Mutating a minibinder against a polymerase nucleotidyl transferase domain

The target is a polymerase nucleotidyl transferase domain-containing protein from unclassified Elusimicrobiota.

Target sequence: MSKKINRKIKQYLKEINSLLPIKYAYVFGSYMNKHYDPLASDIDIAIFSNTINIKNRHDYTKMCIKSIFKYHLDIQPLLFNTRDLVATGNTFIEQEIKTRGHKIWG

Starting binder sequence: MSEEKKEMILRLLRRIEKQAKTDEKYIEKYSKNSDPKDKENIIKIFVQSFKDLLDALLDVLKQ

A model of the two together, with the target as the first chain:
Amino acid sequence: MSKKINRKIKQYLKEINSLLPIKYAYVFGSYMNKHYDPLASDIDIAIFSNTINIKNRHDYTKMCIKSIFKYHLDIQPLLFNTRDLVATGNTFIEQEIKTRGHKIWG
Amino acid sequence: MSEEKKEMILRLLRRIEKQAKTDEKYIEKYSKNSDPKDKENIIKIFVQSFKDLLDALLDVLKQ
């Protein structure tokens, strides 16, 4: 994982944390591939927060999307409640995030 | 329209394009899951993610 890109991701997460408390965050998806191409792929980030619920997820996700512009990275944020990290039966979270992803916050 | 706003719009359009490809990949990968509840939840994650991007673009246009 690029040292420069990793530093920018952490700066982004620090900004988000000031508005939405982050318990954990994971990078996953094509960024984890050894053949990652930033021109062809987003940086997928899963953000887990105790604050997120079905009623507020959309508005917080839009805030996370708009906050990306100053970092010059194509970050795609996915927001979850922290309990989703331990819930059974979500194979996307278990396989793509927990198993194949990399924890970059928390 | 300012150059900053134009850049934001173009950048969101590129991200919408990239997100559609990502959604197709993950929906295809997990569409073989025999658990209907898990499959529905995974598809919902990616449909909602796409809607979030579109609504963020609309917010930028209203600024």
């Amino acid at each position: 994982m690029s040292k420069k890109i990793n530093r920018k991701i952490k700066q982004y997460l620090k900004e988000i944390n000031s508005l939405l408390p982050i318990k954990y965050a994971y990078v996953f998806g094509s960024y984890m591939n050894k053949h990652y191409d930033p021109l062809a792929s987003d940086i997928d980030i899963a953000i887990f927060s105790n604050t997120i619920n079905i009623k507020n997820r959309h508005d917080y996700t839009k805030m996370c999307i708009k906050s990306i512009f100053k970092y010059h990275l194509d970050i795609q944020p996915l927001l979850f409640n922290t309990r989703d990290l331990v819930a059974t039966g979500n194979t996307f979270i278990e396989q793509e995030i927990k198993t194949r992803g990399h924890k970059i916050w928390g | 329209m300012s150059e900053e706003k134009k850049e934001m719009i173009l950048r969101l359009l590129r991200r919408i394009e990239k997100q559609a490809k990502t959604d197709e990949k993950y929906i295809e990968k997990y569409s073989k899951n025999s658990d209907p509840k898990d499959k529905e939840n995974i598809i919902k994650i990616f449909v909602q993610s796409f809607k979030d991007l579109l609504d963020a673009l609309l917010d930028v246009l209203k600024q």

Every structure and binding outcome described here was predicted by computation, not measured.

The first mutant combined R11→P, R15→Y, D52→G and L53→F. In the binder's first helix, R11 and R15 hydrogen-bonded to the target's backbone around D74. In its second, D52 paired with target R57, and L53 lay against target I65 and Q76. Predicted affinity decreased sharply. The new aromatic rings found contacts, but P11 lost hold and G52 only grazed the target. Proline and glycine probably also destabilized the helices.

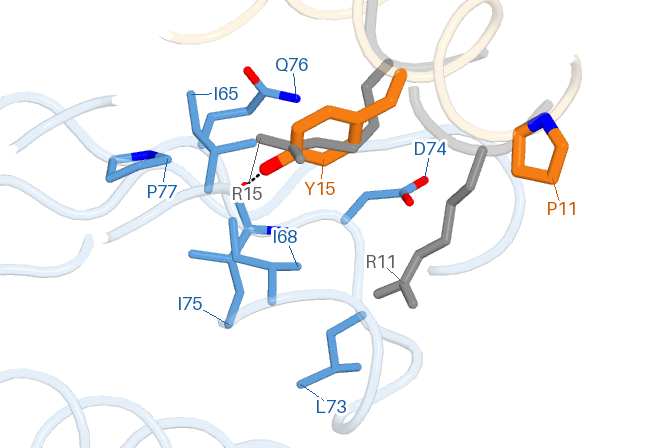
R15→Y and R11→P near target I68, D74 and Q76, with old side chains gray, new ones orange and target residues blue. Throughout, dashed lines are the polar contacts of just the one model drawn; the text goes by what most predictions agree on, which may be fewer bonds.

K29→I and D38→P removed the binder's salt bridge to target E96 and its hydrogen bonds to target T91, respectively. The mutant ranked far worse than the incumbent, still the starting design. I29 made no stable contact and P38 merely brushed target G89. Neither side chain could replace the polar interactions.

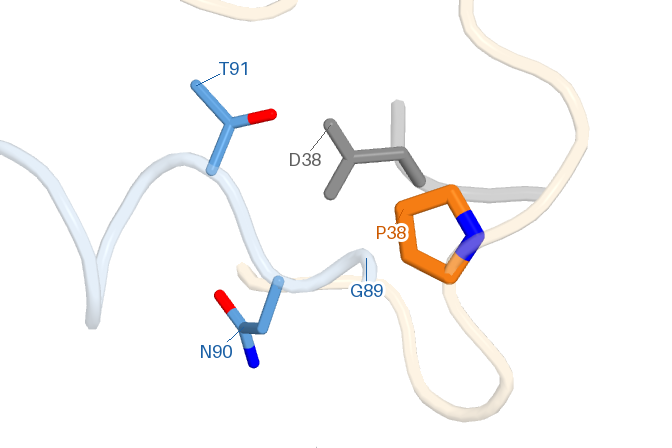
D38→P beside target G89, N90 and T91.

M8→W and Y30→R altered both ends of the first helix. Binder M8 had rested on target F69, while Y30 covered target T91 and F92 and hydrogen-bonded to E96. The predicted loss was large. No reliable binding pose emerged, so contacts could not explain it.

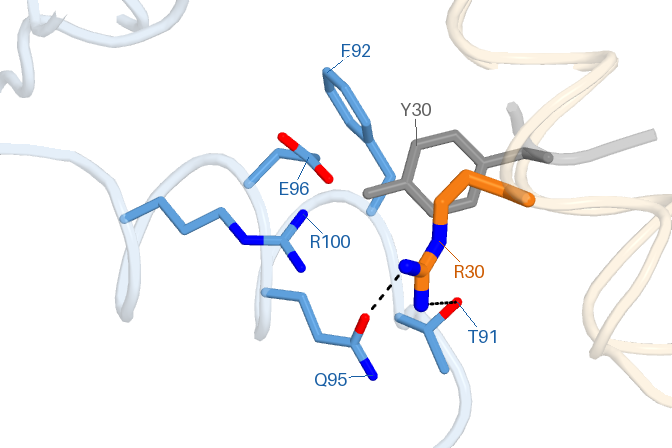
Y30→R near target T91, F92 and E96.

Next came R15→F, K18→Y, Y26→T and D38→Q. The original residues had engaged target Q76, D74, F92 and T91, respectively, among others. This mutant was far inferior by the score. Its placement was also uncertain, perhaps because so many anchors changed at once.

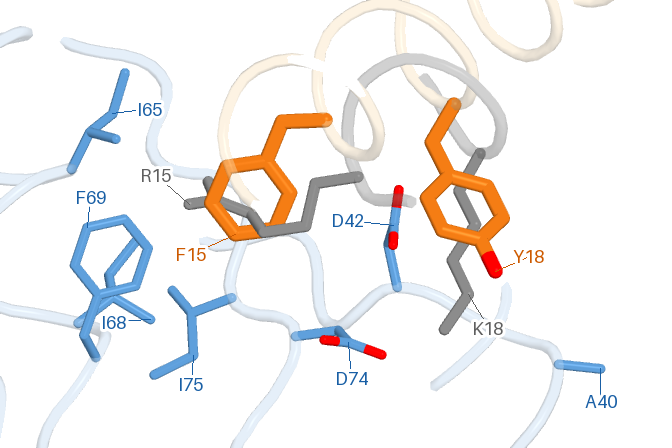
K18→Y and R15→F near target D42, I68 and D74.

Y30→I replaced the ring over target T91, F92 and E96, and Q48→G removed a side chain lying against target R57. The pair ranked much worse. I30 had no lasting contact and G48 hardly reached R57. Isoleucine probably lacked the reach of tyrosine, and it had no hydroxyl to offer E96.

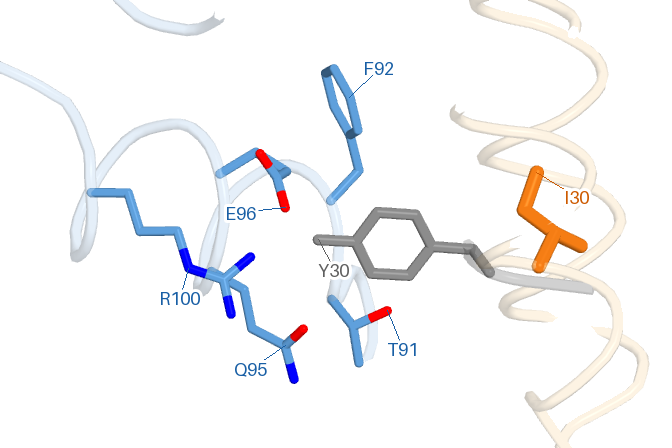
Y30→I near target T91, F92 and E96.

I45→L, F46→H, L53→V and D59→N all lay in the second helix. The first three original residues packed against target F80, F92 and I65, respectively, and D59 paired with target K62 and K66. Predicted affinity fell steeply. Without a dependable pose, the effects of altered packing and lost charge remained unclear.

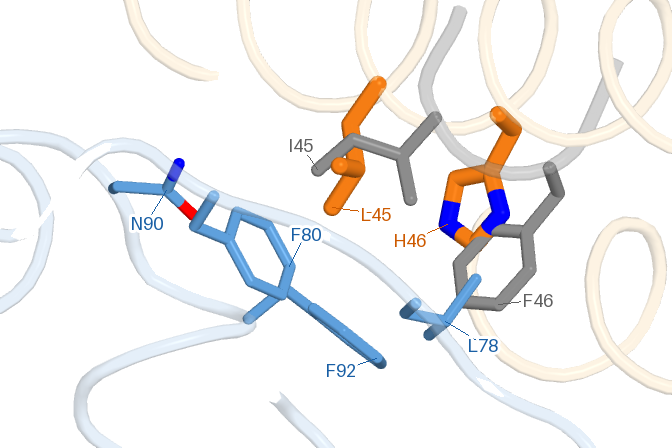
I45→L and F46→H near target L78, F80 and F92.

D38→A was paired with D55→E. Binder D38 had hydrogen-bonded to target T91, and D55 to target H58. The result was a large predicted loss. E55 kept its bond, whereas A38 scarcely met T91 and binder N33 also let go of it. Weaker attachment to T91 was the likelier cause.

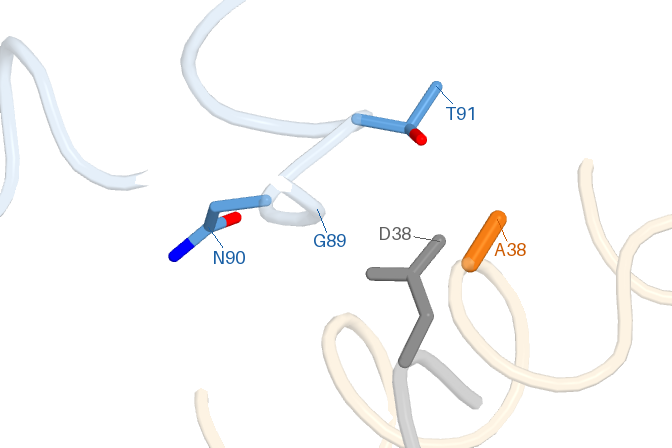
D38→A beside target G89, N90 and T91.

D52→E, L53→E and D59→T changed the binder's partners for target R57, I65 and the K62/K66 pair, respectively. The mutant ranked far below the incumbent. E52 hydrogen-bonded to target T61 but lost the R57 salt bridge, and T59 only skimmed the lysines. E53 put a charge against hydrophobic I65, which was probably costly.

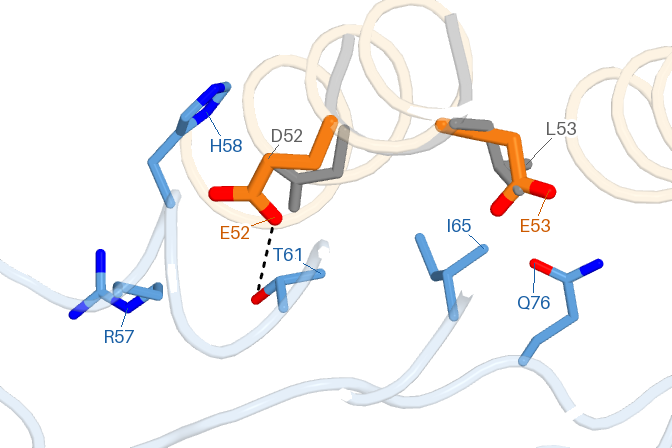
D52→E and L53→E near target R57, T61 and I65.

R15→V shortened the residue contacting target D74, I75 and Q76, while A56→G removed a methyl group touching target I65. Predicted affinity decreased greatly. V15 retained only a backbone hydrogen bond to Q76, and G56 left I65. Both replacements seemed too small to fill their sites.

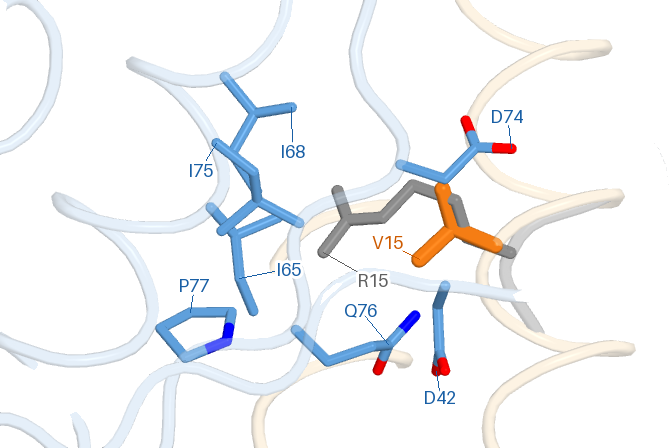
R15→V near target D74, I75 and Q76.

M8→R changed a residue resting on target F69, and R15→L again replaced the arginine beside target D74 and Q76. This mutant ranked better and became the incumbent. R8 still leaned on F69. L15 packed against target I68, D74 and Q76, with a backbone hydrogen bond to Q76. Leucine may have filled this partly hydrophobic site well, although its contribution could not be separated from that of R8.

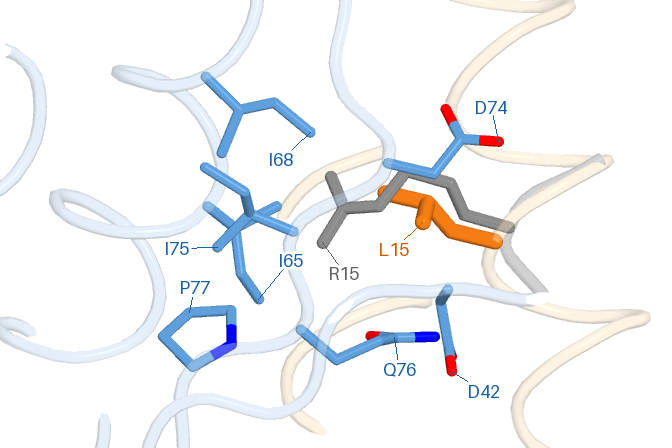
R15→L near target I68, D74 and Q76.

On that background came E3→K, N41→Q and D52→S. Binder E3 and N41 had no persistent target contacts, whereas D52 engaged target R57, H58 and T61. The mutant was inferior by the score. K3 stayed clear of the target and Q41 grazed target N90. S52 kept the H58 hydrogen bond and T61 contact but lacked the R57 salt bridge. Any of the three could have contributed.

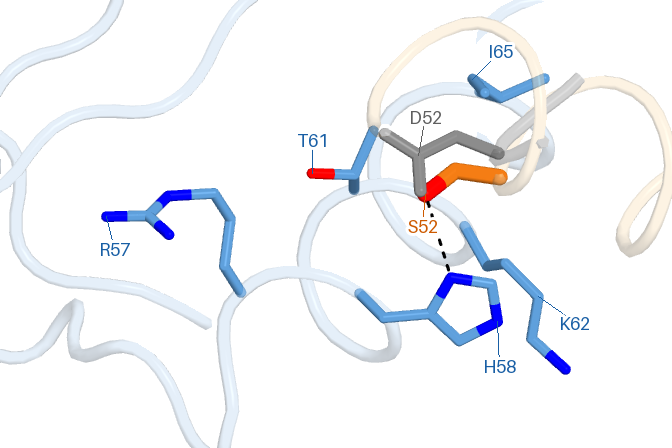
D52→S near target R57, H58 and T61.

Y26→M and Y30→N replaced the tyrosines flanking target E96, and D59→W replaced the acid facing target K62 and K66. A large predicted loss followed. M26 preserved packing on target F92 and E96, but N30 made only glancing contacts. W59 lay against K66 with no salt bridge. The lost hydrogen bonds and charge pairing plausibly both mattered.

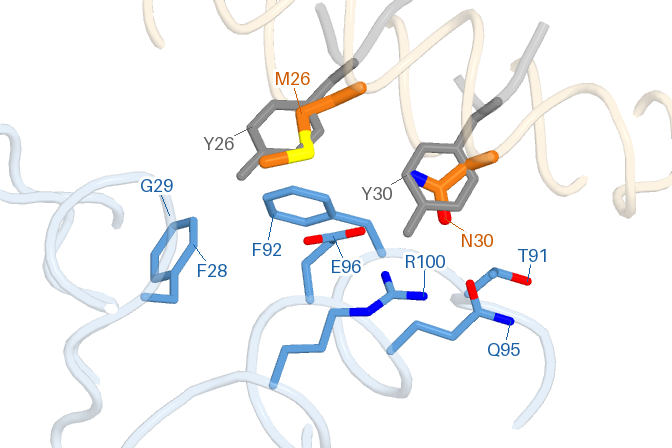
Y30→N and Y26→M near target F92, Q95 and E96.

R8→W, D38→S and L53→V changed residues touching target F69, T91 and I65, respectively. The mutant ranked much worse. Each new residue kept that partner, and W8 and S38 also reached target K66 and G89. However, binder R11 lost its bond to the backbone of target I68, and binder V60 left F69, suggesting an unfavorable shift in fit.

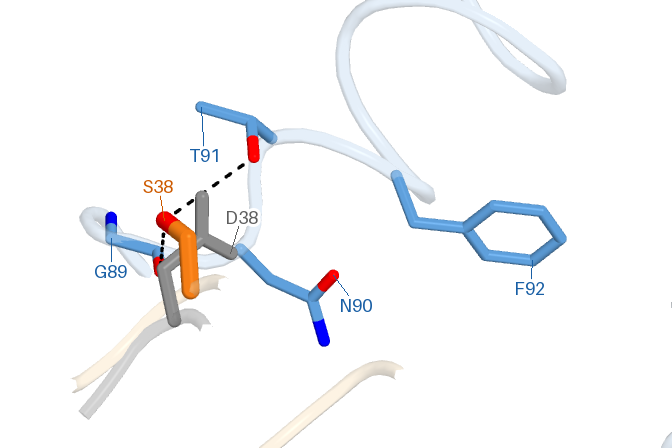
D38→S beside target G89 and T91.

K6→L, I42→V, K51→D and A56→V were tried together. Binder K6 had no regular target contact, I42 packed on target F92, K51 brushed target H58, and A56 touched target I65. Predicted affinity increased, and all four mutations were kept. The first three positions changed little in their contacts, but V56 spread across target K62, I65 and K66. Fuller packing may have helped, as may an acid at binder position 51 near this lysine-rich surface.

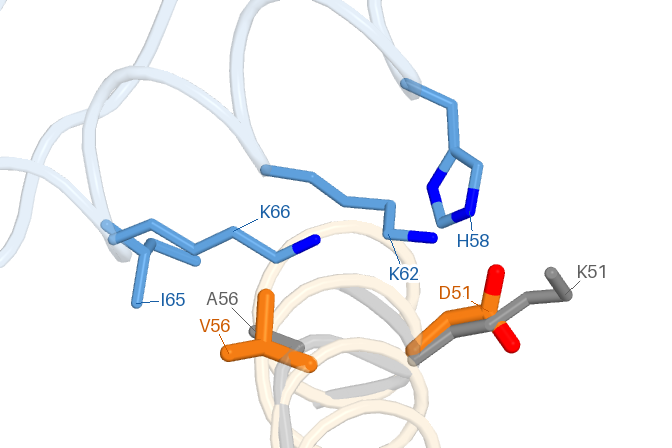
A56→V and K51→D near target H58, K62, I65 and K66.

L12→A trimmed a side chain lying on target F69, and Q19→L replaced an amide against target Q76. The mutant was far inferior by the score. A12 still touched F69 and L19 added target D42, but binder L15 lost its backbone bond to Q76. Alanine probably covered F69 less well, and leucine may have suited its polar neighbors poorly.

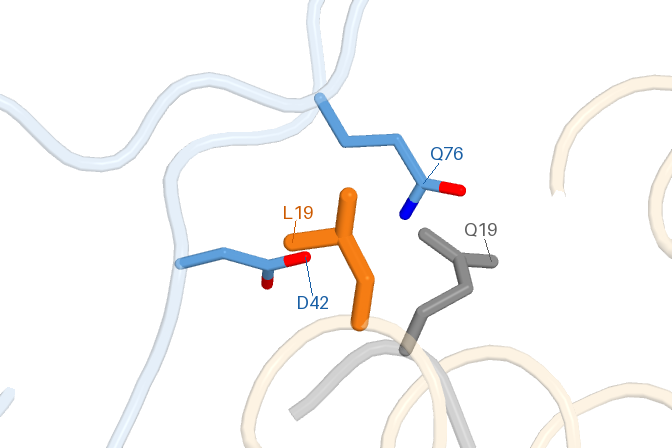
Q19→L beside target D42 and Q76.

K18→N and I27→A were combined with a second try of D52→S. Binder K18 had packed along target A40 to D42 and paired with target D74, I27 made no sustained target contact, and D52 again engaged target R57, H58 and T61. The result was a predicted gain, making this the incumbent. N18 hydrogen-bonded to D42, A27 stayed off the target, and S52 held H58 and T61. The new bond may have offset the lost salt bridges. Serine 52 had now appeared in both a loss and a gain, so its own effect stayed unresolved.

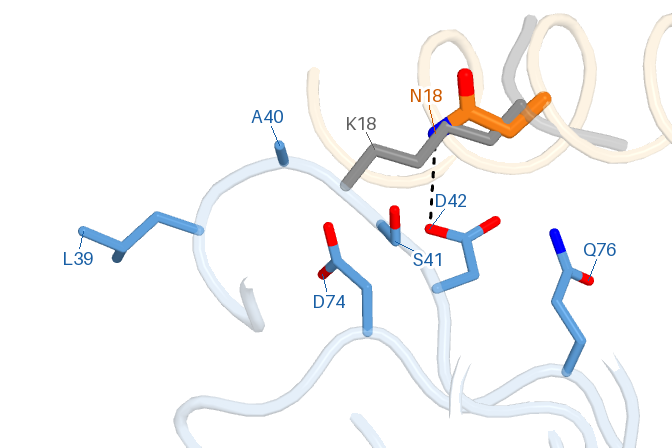
K18→N near target D42 and D74.

Y26→F removed the hydroxyl from a ring on target F92 and E96, and V56→L enlarged the residue against target K62, I65 and K66. Predicted affinity dropped sharply. F26 kept its partners, but L56 lost K62, binder D59 lost K66, and binder V60 left target F69. Leucine may have crowded its neighbors out of place, though the missing hydroxyl could also have mattered.

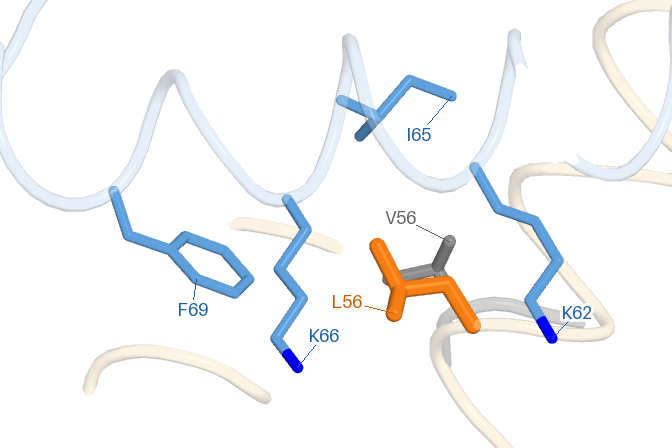
V56→L near target K62, I65 and K66.

Q19→T and D38→Y changed the residues packing on target Q76 and hydrogen-bonding to target T91, respectively. The mutant ranked far worse. T19 hydrogen-bonded to Q76, but binder L15 lost its hold on that residue. Y38 lay along target A87 to N90 instead of bonding to T91. These new contacts apparently did not compensate for the old ones.

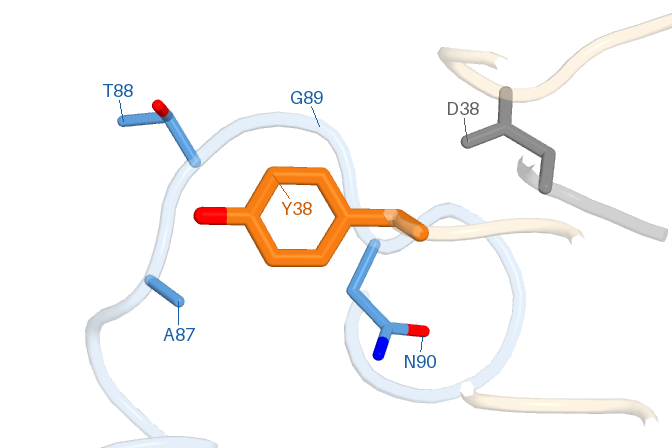
D38→Y near target A87 to N90, with the old binder laid onto the new pose.

The best design therefore carried M8→R, R15→L, K6→L, I42→V, K51→D, A56→V, K18→N, I27→A and D52→S. It ranked far better than the start, and its interface was predicted with confidence.

Final binder sequence: MSEEKLERILRLLRLIENQAKTDEKYAEKYSKNSDPKDKENVIKIFVQSFDSLLDVLLDVLKQ

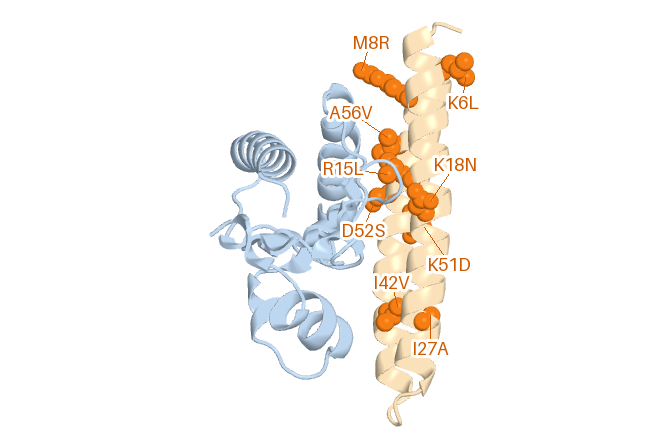
The whole final complex, with the target pale blue, the binder pale orange and side chains that differ from the start as orange spheres.

The predictions favor a binder that covers this target's hydrophobic patches with well-sized side chains and matches the polar groups around them, although no mutation was tested alone. Binder R8, L12 and V60 covered target F69, while V42, I45 and F46 covered target F92 and its neighbors. Against target I65, the favored pair was binder L53 and V56. Mutants with glycine or leucine at 56 ranked far worse. At binder position 15, beside target D74 and Q76, leucine appeared in a predicted gain, whereas valine and aromatic rings appeared only in losses.

Among polar contacts, the predictions favor binder R11 against the target backbone near D74, N18 at target D42, Q19 at target Q76, and acids at 55 and 59 facing target K62 and K66. They also favor binder Y26 and Y30 over target F92 and E96, and D38 bonded to target T91. Every mutant that replaced Y26, Y30, D38, L53 or D59 showed a large predicted loss. Those replacements, along with proline or glycine at helical contact positions, are what the predictions suggest avoiding.